Side-chain edits in a minibinder against an Anaerovibrio histidine kinase region

The site posed a problem of mixed chemistry: its helices presented leucine, isoleucine, methionine and tyrosine side chains close to charged and amide groups. A binder had to cover nonpolar surface while leaving polar groups with either partners or access to water. The target was a signal transduction histidine kinase internal region domain-containing protein from Anaerovibrio, possibly a single domain of it, and the binder was a 77-residue minibinder. All structures and binding outcomes described here were computed rather than measured.

Target sequence: MIRLNPAAAVNMVVNLSSILRYGINNLVQEVTLAEEWKYTRAYLEIMQYRFGKRLHCEFALQVNMDRVKIPKLIFQPILENAIKYGEAEDGSINVRLGVYERAGELVISVANDGVPIPPEQLQELQSLLKGRDNPTVHTGIYNVHRRLRLMYGDKYGVEIYSEAPGGTRVELKLPLRT

Starting binder sequence: DELKEFQLDILSELAKQYLEAAGMVITSMELEPYNGSEDEFRLHIDMYDEDDPERRIAYLDIIIDLKNRKIDVYLNQ

Each design was made from, and compared with, the best binder up to that point, called the working design. Edits always refer to binder positions.

(1) L3R, in the first helix, had a neutral influence on predicted binding. The leucine had only grazed target L27, and the arginine made similarly marginal contact with target V28, suggesting a position at the periphery of the interface. The starting sequence remained the working design.

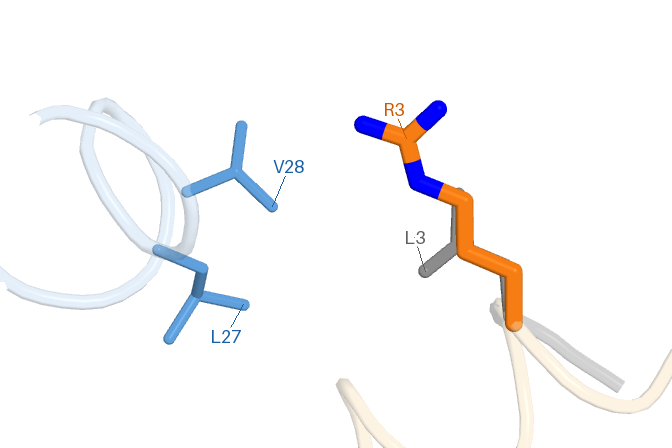
L3R beside target L27 and V28, with the old side chain in gray, the new one in orange and target residues in blue. Dashes in these pictures mark polar contacts in a single prediction; the description keeps to bonds found in a majority of the models.

(2) The F6M variant, modelled with the target, was seemingly a stronger binder and became the working design. In the first helix, the phenylalanine had rested against target L27, N143, R146, R147 and L150. Methionine retained only R146, R147 and L150, while binder E13 came near the like-charged target E80. These changes did not explain the gain, although a flexible side chain may have fitted this surface more easily than a rigid ring.

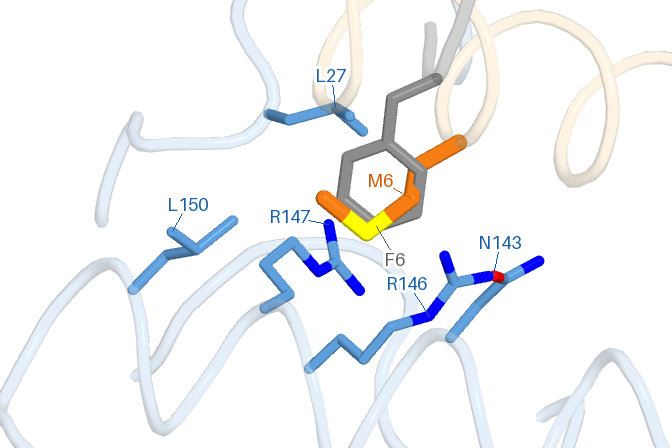
F6M with target L27, N143, R146, R147 and L150.

(3) For D49E, in the second strand, predicted binding held. The longer glutamate lay against target L4, which the aspartate had scarcely reached. This added contact, with the charge unchanged, brought no evident benefit, and the edit was not kept.

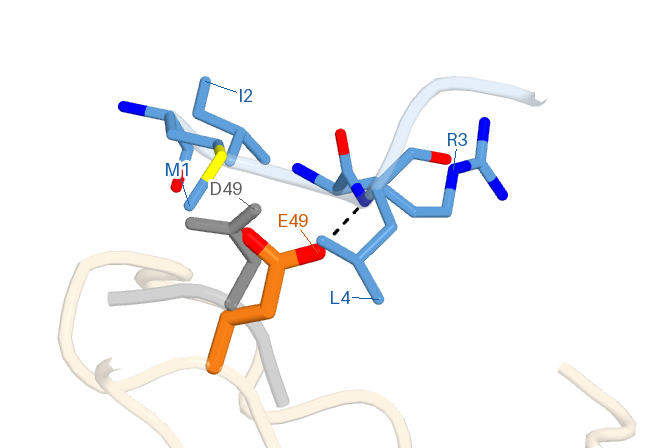
D49E with target M1, I2, R3 and L4.

(4) With Q77D in place, the target was predicted to be engaged about as well as by the working design. The binder's terminal residue kept its packing and backbone hydrogen bond with target R3, but lost its packing and hydrogen bond with target L4. Binder L75 also left target A9. New contacts, from binder M24 to target I2 and binder D49 to target M1, may have compensated. Glutamine was retained.

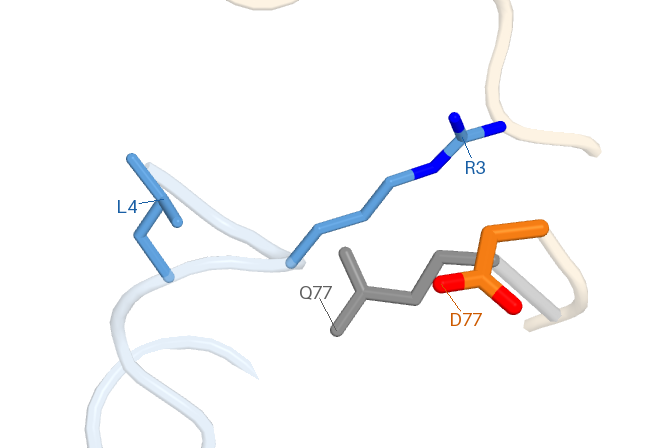
Q77D with target R3 and L4.

(5) Y18W, in the first helix, was predicted to favor binding and was carried forward. The tyrosine had contacted target N15, L16, I19 and I46. Tryptophan gave up L16 but reached target A42 and Y43, while binder L19 took up contact with target L16 and binder A21 met target M47. The larger indole probably spanned this mostly nonpolar surface between target helices more fully.

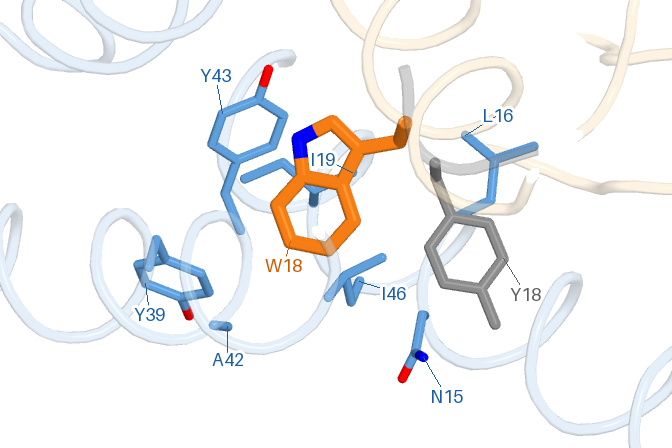
Y18W with target N15, L16, I19, Y39, A42, Y43 and I46.

(6) The modelled E2D variant was seemingly no different as a binder. Near the start of the first helix, the glutamate had formed a salt bridge with target R146, whereas the shorter aspartate found no lasting partner. The bridge apparently contributed little, as is common for ion pairs exposed to water. The edit was set aside.

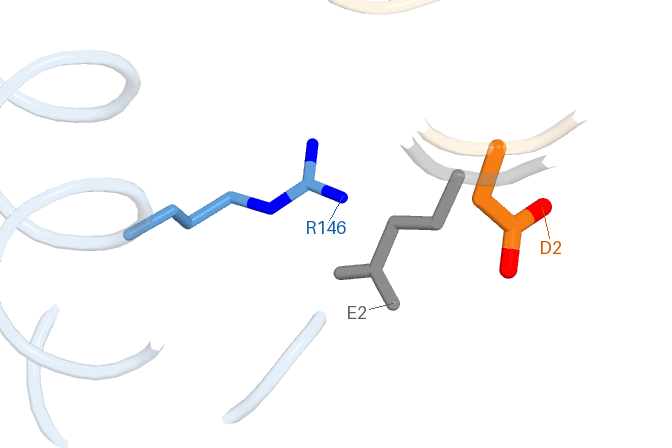
E2D with target R146.

(7) For I62G, in the third strand, predicted binding worsened. The isoleucine had leaned on target L20, and glycine offered nothing in its place. Binder L60 gained target L16, but binder W18, M24 and V73 lost contact with target N15, M12 and V13, respectively. Removing a β-branched side chain may have both left a cavity and loosened the sheet. Isoleucine was retained.

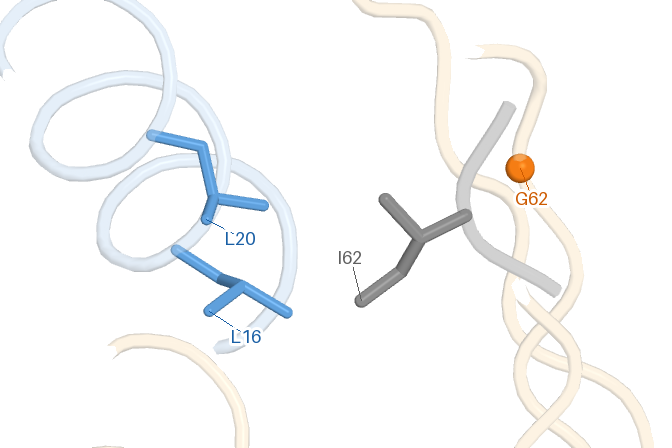
I62G with target L16 and L20.

(8) With A22F in place, the target was predicted to be engaged better than by the working design. The alanine, in the first helix, had reached only target M12. Phenylalanine kept that contact and added target N15 and I46, and binder A21 settled against target Y43. The ring plausibly filled available space beside binder W18. This became the working design.

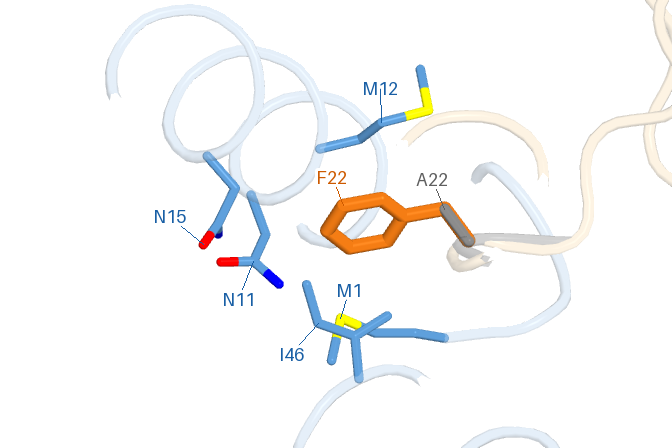
A22F with target M1, N11, M12, N15 and I46.

(9) A15F, also in the first helix, was predicted to disfavor binding strongly and was discarded. Phenylalanine pressed against target L16 and L20, which alanine had only brushed. Binder L14 gained target Q76 and binder W18 gained target L16, but binder L11 lost target L20 and binder I71 lost its packing against target R21. The contacts alone did not account for so large a decline. One interpretation was that the ring crowded a closely fitted region and displaced its neighbors.

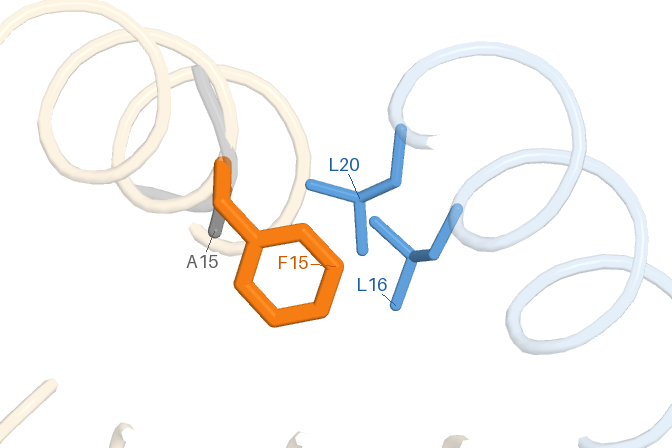
A15F with target L16 and L20.

(10) The F22V variant, modelled in the complex, was seemingly a weaker binder. Valine still touched target M12 and I46, but both it and binder W18 were out of contact with target N15. Together with design 8, this suggested that the position rewarded the reach and broad face of phenylalanine over smaller nonpolar groups. Binder F22 stayed.

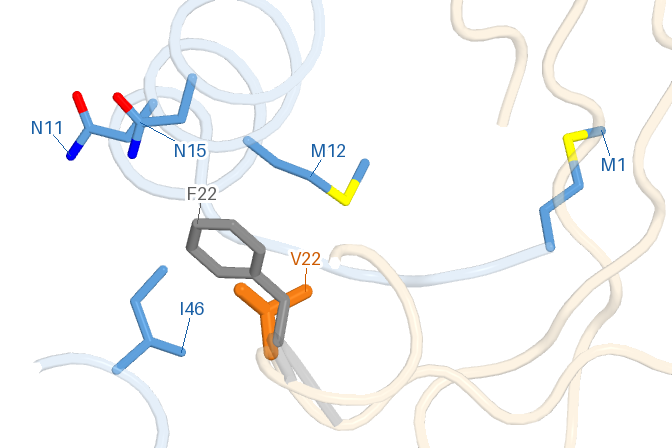
F22V with target M1, N11, M12, N15 and I46.

(11) For E13H, in the first helix, computed binding was essentially unchanged. The glutamate had made glancing contact with target G140, whereas histidine formed a hydrogen bond with target E80, and binder Q17 met target Y43. The new bond may only have repaid the cost of displacing water. The edit was not adopted.

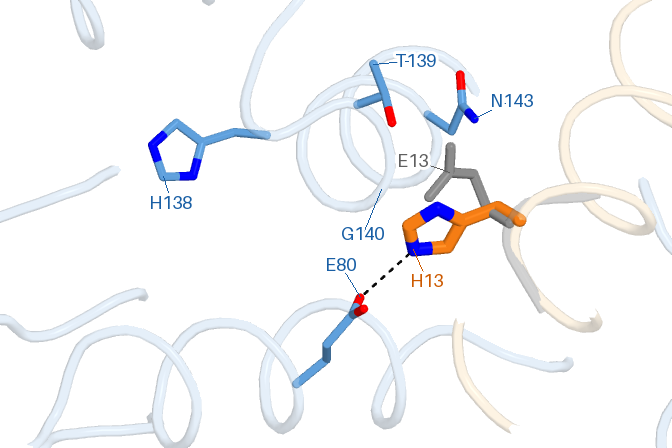
E13H with target E80, H138, T139, G140 and N143.

(12) With K16R/R56Y in place, predicted engagement of the target exceeded that of the working design, and both edits were carried forward. In the first helix, binder R16 formed a salt bridge with target E80 while remaining, like the lysine, near the positive target K84. In a loop, binder Y56 lay against target R3, replacing an arginine that had brought like charges together. Binder Q77 also gained a hydrogen bond to the backbone of target R3. Either edit could have helped by improving charge complementarity, but neither was tested alone.

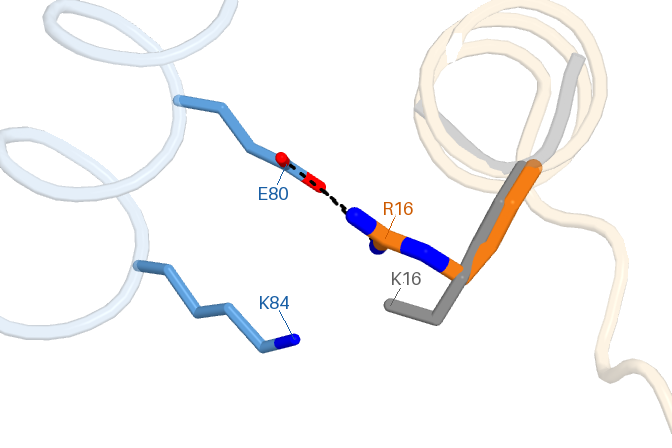
K16R with target E80 and K84.

(13) L14D, in the first helix, was predicted to disfavor binding. Leucine had nestled among target I19, L20 and L73, whereas aspartate hardly reached L20 and L73. Binder Q7, I10 and L11 lost contacts with target I24, L27 and G23, respectively. Gains elsewhere, including a salt bridge from binder D9 to target R146, did not make up the difference. A short, charged group was probably costly in this nonpolar patch, and leucine was retained.

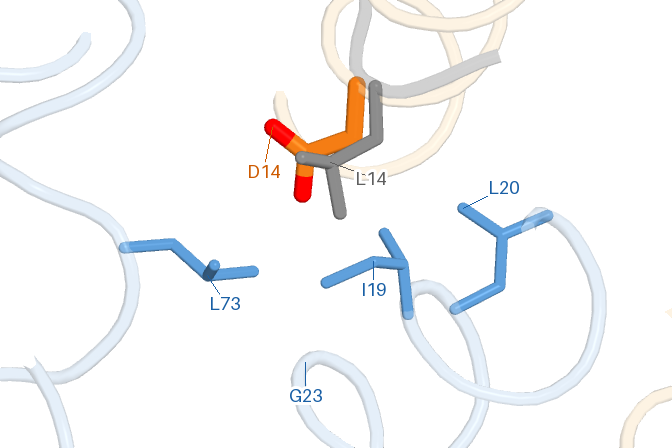
L14D with target I19, L20, G23 and L73.

(14) The R69G variant appeared in the model to bind much as the working design did. In the fourth strand, the arginine had merely skimmed target I24 and N25, and glycine remained at the edge of I24. The side chain evidently supplied little to the interface. The working design was unchanged.

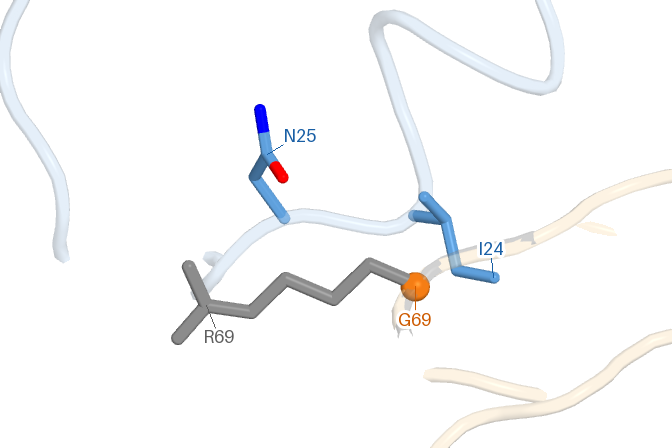
R69G with target I24 and N25.

(15) For Y56F, predicted binding held. The loop residue's contact with target R3 became marginal, and binder Q77 lost its hydrogen bond to the backbone of that residue. The tyrosine hydroxyl thus appeared dispensable, although this did not resolve which edit had mattered in design 12. Tyrosine was kept.

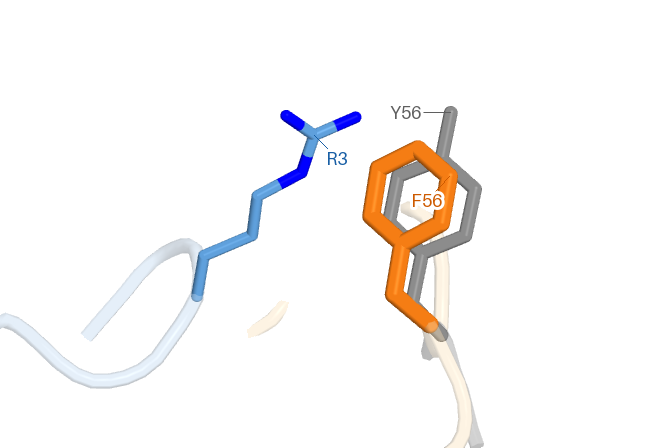
Y56F with target R3.

(16) With W18L/D49L in place, the target was predicted to be engaged less well than by the working design. Binder L18 contacted target N15 and L16 but lacked the indole's reach to I19, A42, Y43 and I46. Binder L19 and A21 also lost target L16 and I46, respectively. Binder position 49 exchanged its hydrogen bond and packing with target M1 for contact with target R3. Loss of the indole was the likelier cause in light of design 5, but the edits were not separated. Neither was kept.

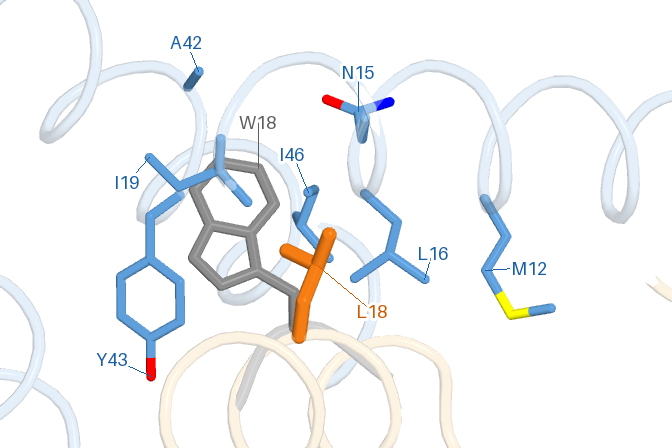
W18L with target M12, N15, L16, I19, A42, Y43 and I46.

(17) D49S had a neutral influence on predicted binding. Serine made no persistent contact, giving up the aspartate's packing against target M1 and its hydrogen bond to that residue's backbone. Among other shifts, the hydrogen bond from binder Q77 moved from target R3 to L4, and binder Q17 traded a hydrogen bond with target E80 for contact with Y43. As in design 3, the target's N-terminal segment seemed to accept several arrangements. Aspartate was retained.

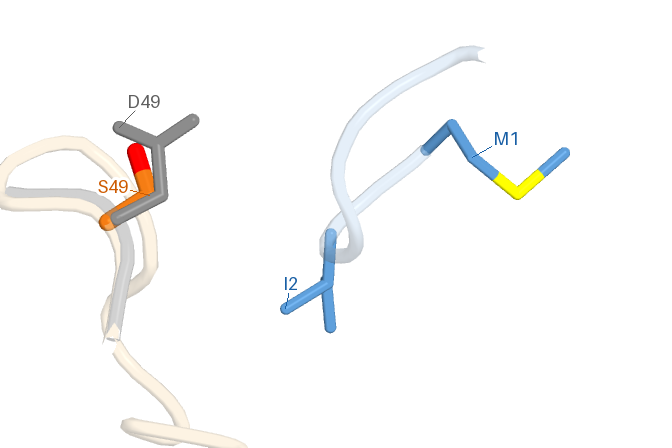
D49S with target M1 and I2.

(18) The modelled R69K variant was seemingly neither a stronger nor a weaker binder. Lysine lay more fully against target I24 than arginine had, while binder Q17 lost a hydrogen bond to the backbone of target Q76. With arginine, lysine and glycine faring alike, neither charge nor length appeared important here. The edit was not adopted.

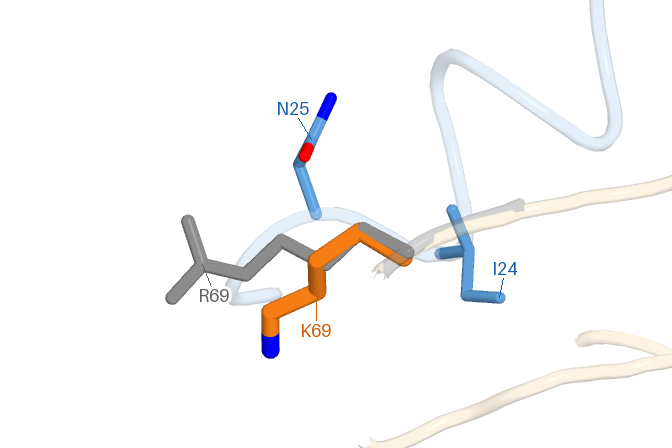
R69K with target I24 and N25.

The best binder overall was design 12, which carried F6M/K16R/Y18W/A22F/R56Y. It was predicted to bind far better than the starting sequence, and its interface was modelled with confidence.

Final binder sequence: DELKEMQLDILSELARQWLEAFGMVITSMELEPYNGSEDEFRLHIDMYDEDDPERYIAYLDIIIDLKNRKIDVYLNQ

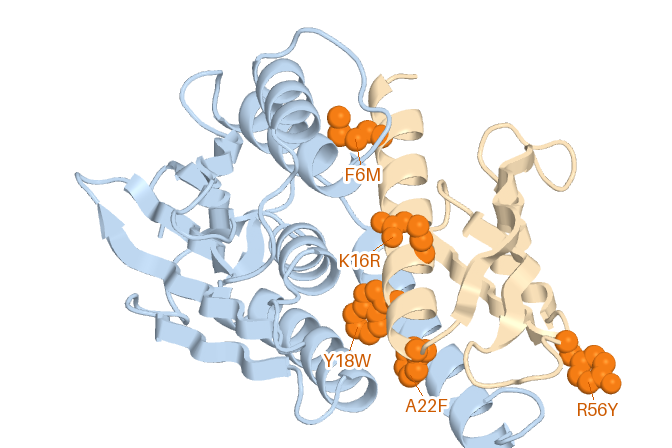
The final complex, with the target in pale blue, the binder in pale orange and the side chains of F6M/K16R/Y18W/A22F/R56Y as orange spheres.

The predictions favored a nonpolar helical face with side chains sized to each part of the site. Large aromatics suited binder positions 18 and 22, where tryptophan and phenylalanine together covered target M12, N15, I19, A42, Y43 and I46. Leucine suited position 14, alanine was much preferred to phenylalanine at 15, and methionine was preferred to phenylalanine at 6. From the sheet, binder I62 supplied aliphatic contact with target L20. Binder L11, I71, V73 and L75 extended the modelled packing, although they were never varied.

Around this core, the predictions favored the combination of arginine at binder position 16, near target E80, and an aromatic residue at 56, near target R3. The single edits tried at binder positions 2, 3, 13, 49, 69 and 77 made little difference. The changes predicted to be worth avoiding were bulk at position 15 above all, followed by an acidic group at 14, glycine at 62, and smaller replacements for the aromatics at 18 and 22.